Reshaping a nanobody against an IS110 family transposase

The surface this nanobody covers combines a charged stretch of helix, the end of another helix, and neighbouring loops and strands. It belongs to an IS110 family transposase from Mycobacteriales, and the sequence shown may be just one domain. All structures and outcomes here are computed predictions, untested by experiment.

Target: MALRQRVWIGIDVGKASHHVCVVDDRGKPCWAGKIGNDQRSIESVIDRARETAIELRWAIDLTSPLAALLITTLLAASEQVDVPRIFRSRFG

Starting nanobody: EVQLVESGGGQVETGGSLRLSCQASGSISSLFRIAWFRQRPGKEREFVATILIKTGTITYGSSVKGRFTISRDNAKSTVYLQMNSLKPEDTAVYYCYARGRYYSSWGQGTQVTVSS

The two are predicted to dock like this:
């Protein structure tokens, strides 16, 4: 897999797990997957995303109470978390 | 967090060589990634060369592959970019970048100008 300059990571938040979708600047899928809603699983997906691209843009519904651990973990890693409006155009 | 300072930029003729250095304020051996980026006039910042520290994997931008070499000296906390066979298209501000688990850092940049 070629290293990308930037990818966008959309996350559909769930109670026990989240669905993660990673696309490039043109909206083309790089990979997708399901991760557990636990610290270790979230940190692992951050590592995988960092191997995919240099710059990461995470889109998560910040108002969802189910996203608390996910958001805290991303912010603690100094990740850039964006509003979902951008993701709707990229994830269809 | 690691602070980065670039040096070694300047003016050189087409076909010439330059060596850029990036001095880090702390250990680079525990980082996730170290890299060189550049920003050409009127363009977005683009990666030039990168080392994924965990695996040692090196990746180059397609326009510089075969001409540029990224390396590091962990004992000196220094990252290098050897630039050979320079072209006018390589004219840019070159930035050192470091990604740790909890933060990332950018240098202030060093200008490289390649004249015809």
């Amino acid at each position: 897999m070629a290293l990308r300059q930037r990818v966008w990571i959309g996350i559909d938040v769930g109670k026990a797990s989240h669905h993660v979708c990673v696309v490039d600047d043109r909206g083309k899928p790089c990979w997708a997957g399901k991760i557990g809603n636990d610290q270790r699983s979230i940190e692992s997906v951050i590592d995988r995303a960092r191997e995919t691209a240099i710059e990461l843009r995470w889109a998560i519904d910040l108002t969802s109470p189910l996203a608390a651990l996910l958001i805290t973990t991303l912010l603690a890693a100094s990740e850039q978390v964006d509003v979902p409006r951008i993701f709707r155009s990229r994830f269809g | 967090e690691v602070q980065l300072v670039e040096s070694g930029g300047g003016q050189v003729e087409t076909g010439g060589s330059l060596r850029l250095s990036c001095q880090a304020s702390g250990s680079i051996s525990s980082l996730f990634r170290i890299a060189w980026f550049r920003q050409r006039p009127g363009k977005e910042r683009e990666f030039v060369a990168t080392i994924l520290i965990k695996t040692g994997t090196i990746t180059y931008g397609s326009s510089v592959k075969g001409r540029f070499t990224i390396s590091r000296d962990n004992a000196k906390s220094t990252v290098y970019l050897q630039m050979n066979s320079l072209k006018p298209e390589d004219t840019a501000v070159y930035y050192c970048y470091a990604r740790g688990r909890y933060y990332s850092s950018w240098g202030q940049g060093t200008q490289v100008t390649v004249s015809s």

Numbering runs sequentially along each chain, without an antibody numbering scheme. The binder's CDR1 loop meets the target's Leu3, Arg50 and Ile54, while CDR3 reaches Asp47, Arg50, Ala77 and Ser78. The framework contacts the target's Gln5, Arg6 and Ile54. Every substitution is in the binder, and each mutant is built on, and compared with, the running best, initially the starting nanobody.

What happens with F32M/R33V/Y102H? Predicted affinity is far lower, and the mutant is dropped. In CDR1, Phe32 originally rests against the target's Arg50, while Arg33 lies against Leu3 and Ile54 and hydrogen-bonds to the Arg50 backbone. In CDR3, the Tyr102 backbone bonds to the target's Ser78. The mutant has no reliable placement, and the substitutions cannot be judged separately.

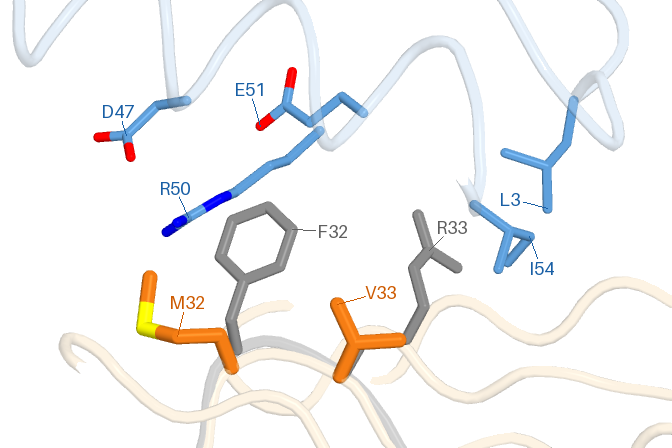
R33V and F32M overlaid on the earlier pose near Leu3, Arg50 and Ile54, with old side chains gray, new ones orange and target residues blue. Throughout, dashed lines are the polar contacts of just the one model drawn; the text counts only contacts that most of the models share.

How does R33N fare alone? It is predicted to be severely damaging, and no dependable complex emerges. Asparagine can donate hydrogen bonds, but is probably too short to cover the target's Leu3 and Ile54 and also reach the Arg50 backbone. Arg33 stays.

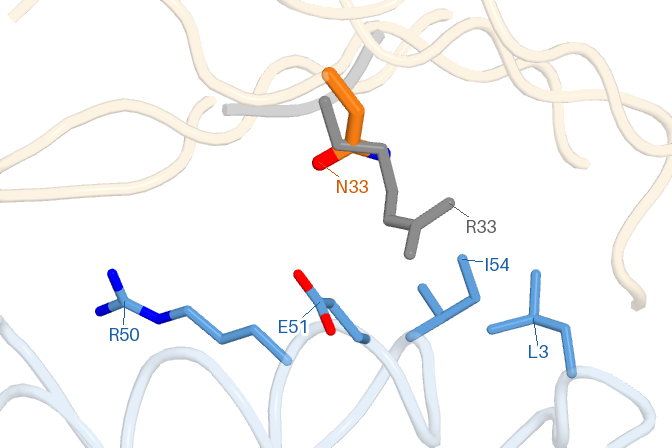
R33N overlaid on the earlier pose, with the target's Leu3, Arg50 and Ile54.

What about R101T, in CDR3? This mutant is expected to be a weaker binder and is set aside. Arg101 forms a salt bridge with the target's Asp47 and bonds through its own backbone to Arg50, whose positive charge is uncomfortably close. Threonine removes the repulsion but also the bridge and much of the bulk, and its binding position is uncertain.

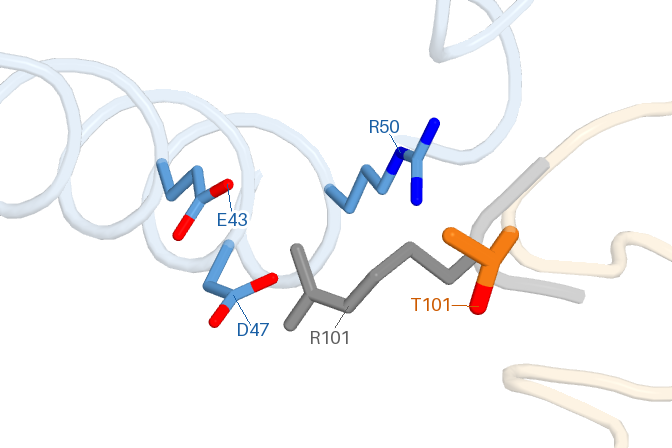
R101T with the target's Glu43, Asp47 and Arg50.

Where does Y102L take us? The modelled interaction gets much weaker, so tyrosine stays. No trustworthy arrangement is found. Leucine could in principle make the same backbone bond to the target's Ser78, so the contacts do not explain the loss.

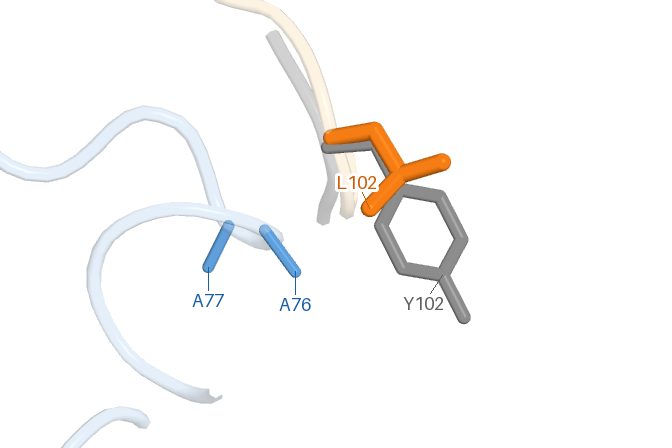
Y102L overlaid on the earlier pose, beside the target's Ala76 and Ala77.

How does R101W compare? Predicted affinity is higher, and this becomes the running best. Tryptophan gives up the salt bridge to the target's Asp47, keeps the backbone bond to Arg50, and lies across Glu43, Ile46 and Ala77. The binder's Phe32 also gains the target's Glu51, and framework Phe47 gains Ile54. A broad ring probably covers this helical surface as threonine cannot, without arginine's repulsion.

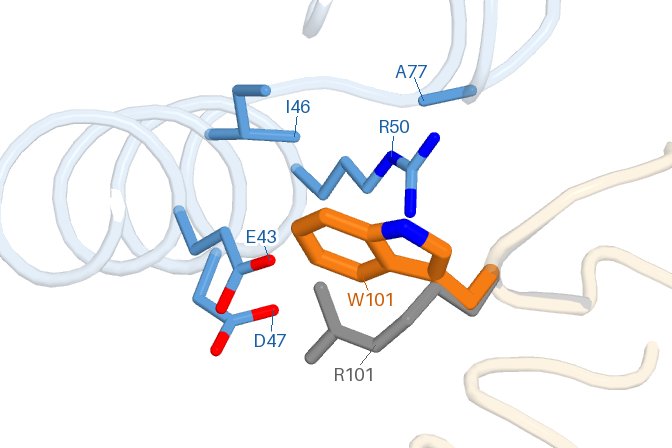
R101W among the target's Glu43, Ile46, Asp47, Arg50 and Ala77.

What follows from R33L/T50L/L52Y? By the model, the mutant is far less likely to bind, and it is discarded without a credible pose. In CDR2, Thr50 only grazes the target's Leu3 and Leu52 rests on Glu51. Larger residues might crowd there, but losing Arg33's bond to the target's Arg50 could be enough.

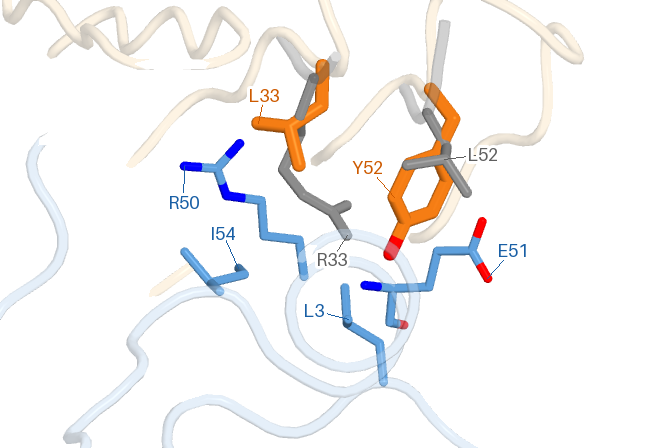
L52Y and R33L overlaid on the earlier pose, near the target's Leu3, Arg50, Glu51 and Ile54.

And R33S/Y97R/Y103W? The combination is predicted to be heavily damaging and is not kept. In CDR3, Tyr97 and Tyr103 lightly touch the target's Ile54 and Ser78, respectively. The new contacts cannot be trusted; serine's short reach at position 33 is one plausible cause.

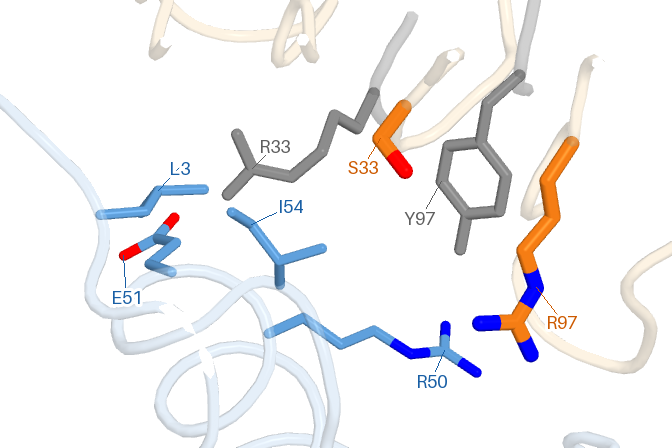
R33S and Y97R with the target's Leu3, Arg50, Glu51 and Ile54.

What does R33N/T59M/W101D do? The modelled interaction weakens sharply, leaving the running best unchanged and the mutant's placement unresolved. It repeats R33N, alters CDR2's Thr59, which sits against the target's Leu3, and swaps the tryptophan for a small acid that could be repelled by the target's Glu43 and Asp47. Blame cannot be apportioned.

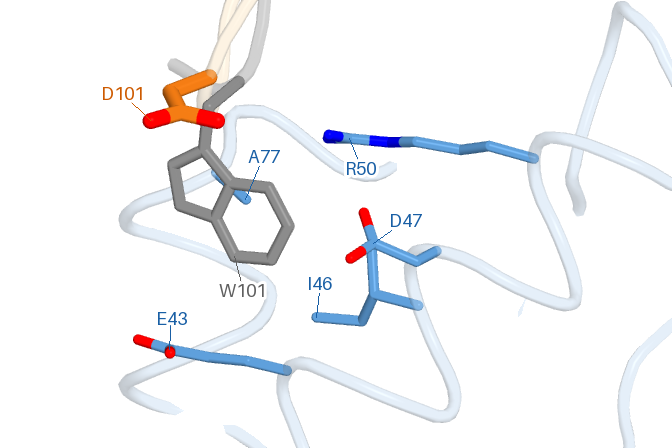
W101D overlaid on the earlier pose, among the target's Glu43, Ile46, Asp47 and Arg50.

What comes of Y103F, which removes a hydroxyl? It is predicted to be advantageous and joins R101W in the running best. The ring still only skims the target, now at Ala77 as well as Ser78. Elsewhere, the binder's Thr50 and Tyr97 settle against the target's Ile54 and Phe37 against Gln5, while Trp101 loses Ala77. The benefit may come from this resettling.

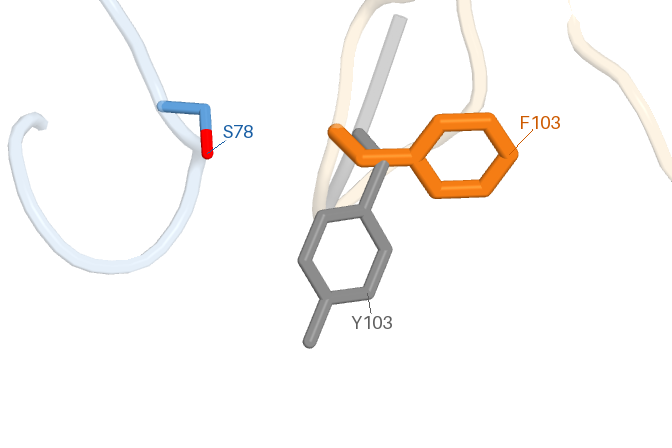
Y103F beside the target's Ser78.

How does CDR3 respond to Y97W/R99I/S104V? A much weaker binder is expected, with no convincing pose, and the mutant is dropped. Ser104 has no lasting contact, but Tyr97 covers the target's Ile54. Arg99 leans on the target's Arg50 despite their like charges, bonds to the Ala77 backbone and forms a salt bridge with Glu79. Isoleucine can supply neither polar link, making it a suspect, though not an isolated one.

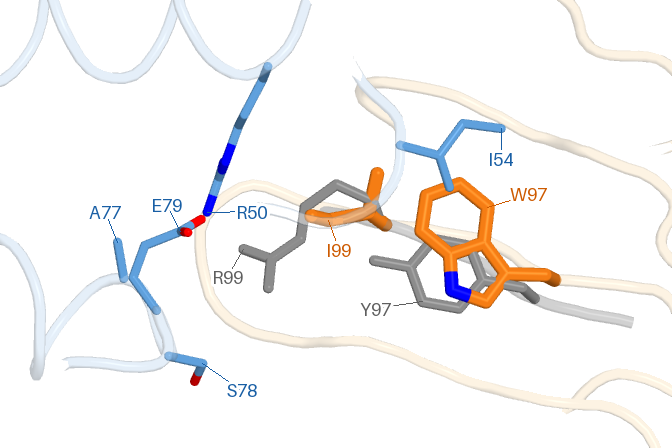
R99I and Y97W with the target's Arg50, Ile54, Ala77 and Glu79.

What of F32Y/W101R/Y102S? Predicted affinity is far lower, so none is retained. The mutant adds a hydroxyl to the ring lying on the target's Arg50 and Glu51, shrinks the residue by Ser78, and cannot be reliably placed. Undoing R101W probably contributes to the loss.

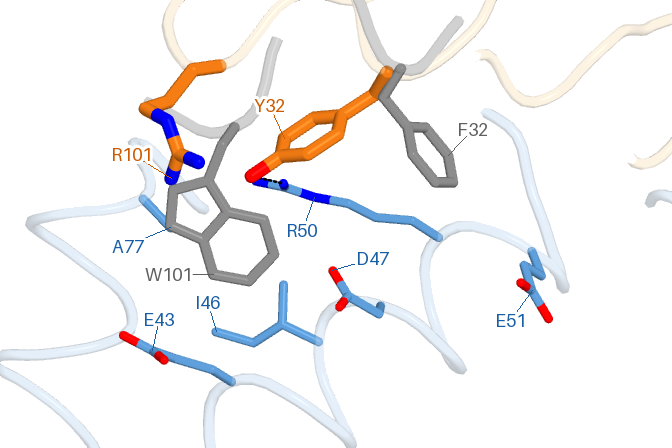
W101R and F32Y with the target's Glu43, Ile46, Asp47, Arg50 and Glu51.

What does S104R do alone? It is predicted to be tolerated, with no clear gain, and is not adopted. Unlike serine, arginine reaches the target, bonding to the Ser78 backbone and lying against Ser78 and Gln80. Trp101 gains a bond to the target's Asp47 and regains Ala77. However, Arg33 loses its bond to the target's Arg50, Arg99 its packing there, and Phe32 its contact with Glu51. Gains and losses appear to cancel.

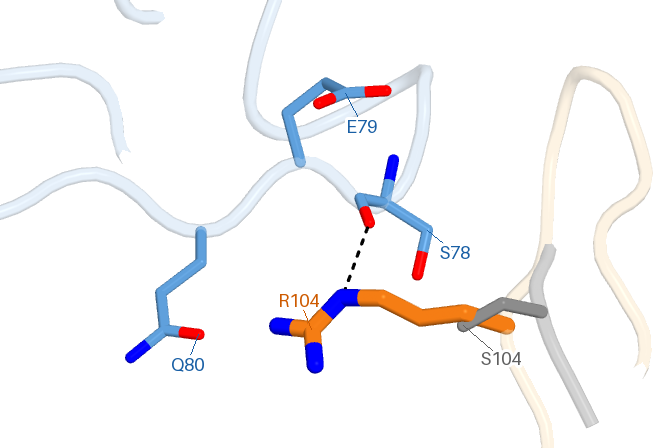
S104R with the target's Ser78, Glu79 and Gln80.

What happens with Y97G? The modelled interaction gets much weaker, and Tyr97 stays. Glycine scarcely reaches the target's Ile54, and the binder shifts. Its framework picks up the target's Leu3, Arg4 and Arg26, but the bonds from Arg33 to the target's Arg50 and from Arg45 to the target's Gln5 disappear. The ring seems to brace the whole arrangement.

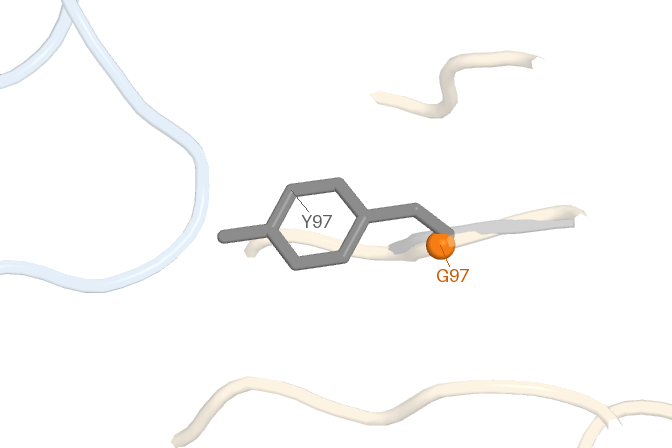
Y97G, with the old binder overlaid on the new pose and no target residue near enough to draw.

What about L52I/Y102D/S104R? This is expected to be a stronger binder, and all three enter the running best. Position 52 has no persistent contact before or after. Asp102 gives up the backbone bond to the target's Ser78 and merely brushes Ala76, Ala77 and Ser78, while Arg104 bonds to the Ser78 backbone and Trp101 regains Ala77. Since S104R alone is neutral, the gain presumably involves another substitution or their combination. Evidently position 102 need not be aromatic.

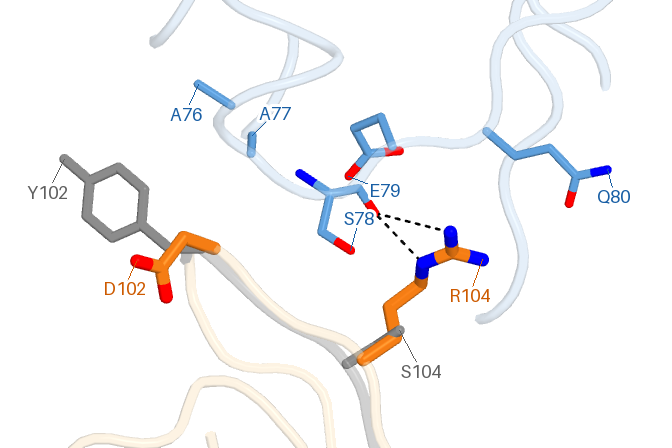
Y102D and S104R along the target's Ala76 to Gln80.

Where does R33T/T59A/F103E lead? By the model, binding is much less likely, and the mutant is dropped with its pose undetermined. It shortens both Arg33 and Thr59, which contact the target's Leu3, and puts a charge beside Ala77 and Ser78. Losing Arg33 is again a plausible, unproven cause.

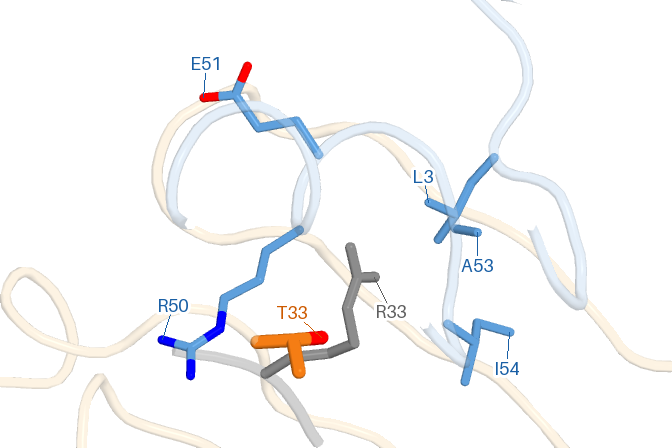
R33T near the target's Leu3, Arg50 and Ile54.

How does G100A, in CDR3, fare? Predicted affinity is essentially unchanged, and glycine stays. Both residues only graze the target's Arg50, so a methyl group seems to fit without adding anything.

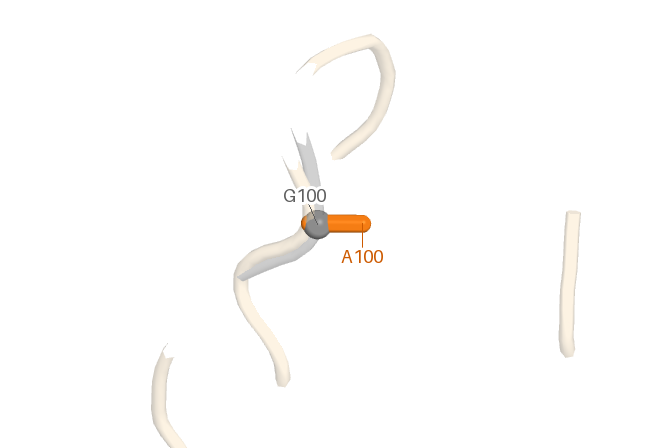
G100A, with no target residue near enough to draw.

What does the reversal F103Y do? It is predicted to be tolerated, though not adopted. Either ring skims the target's Ala77 and Ser78, and Phe32 loses its contact with the target's Glu51. Phenylalanine's earlier advantage apparently depends on the surrounding sequence.

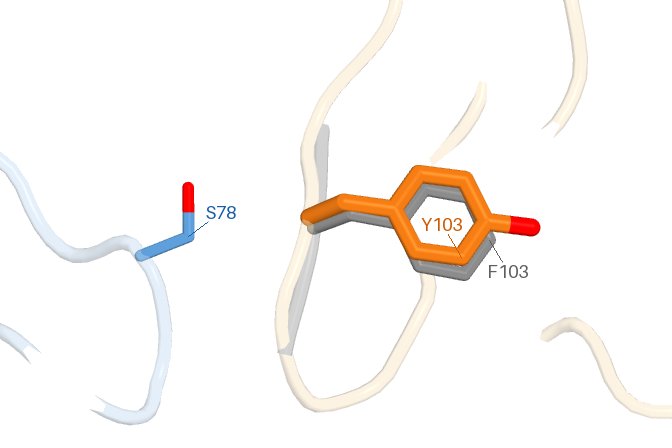
F103Y beside the target's Ser78.

And G100D? It is predicted to be damaging and is discarded. Aspartate forms no salt bridge with the target's Arg50, which it hardly reaches. Meanwhile Arg99 loses its packing on that arginine and Phe32 loses the target's Glu51. Since alanine fits, the extra size or charge probably disturbs the loop.

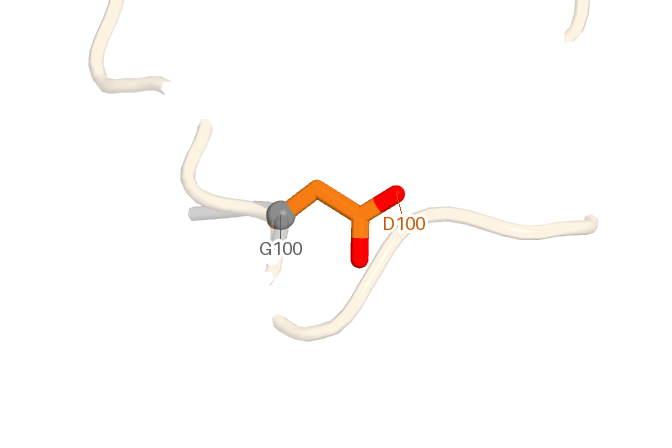
G100D, with no target residue near enough to draw.

The overall best is L52I/R101W/Y102D/Y103F/S104R, with a confidently modelled interface and predicted affinity far above the start.

Final nanobody: EVQLVESGGGQVETGGSLRLSCQASGSISSLFRIAWFRQRPGKEREFVATIIIKTGTITYGSSVKGRFTISRDNAKSTVYLQMNSLKPEDTAVYYCYARGWDFRSWGQGTQVTVSS

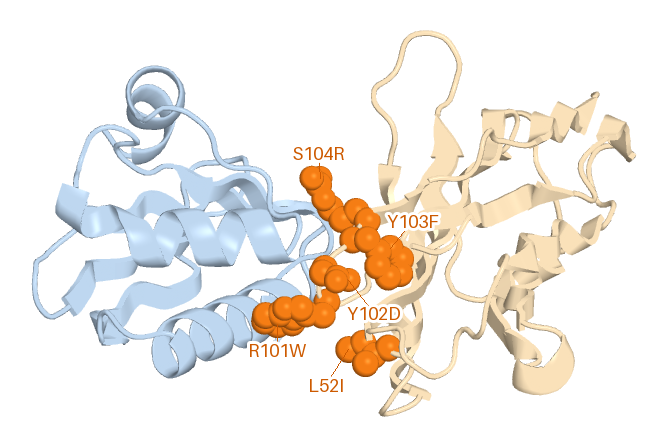
The final complex, target pale blue and binder pale orange, with side chains that differ from the start as orange spheres.

What does this target want from a binder? The predictions favor a broad aromatic at position 101 over the target's Glu43, Ile46, Arg50 and Ala77. They favor arginine at 33, spanning the target's Leu3 and Ile54 to reach the Arg50 backbone, and a ring at 97 against Ile54.

The predicted interface also keeps Phe32 on the target's Arg50 and Glu51, and Arg99 and Arg104 bonded to the Ala77 to Glu79 stretch, though none is shown to be essential alone. Framework Phe37, Glu44, Arg45 and Phe47, never varied, engage the target's Gln5, Arg6 and Ile54.

Position 100 is best kept small and uncharged, and in the final design 103 accepts phenylalanine or tyrosine. The predictions argue against shortening Arg33, removing the ring at 97, small polar residues at 101, leucine at 102 and aspartate at 100.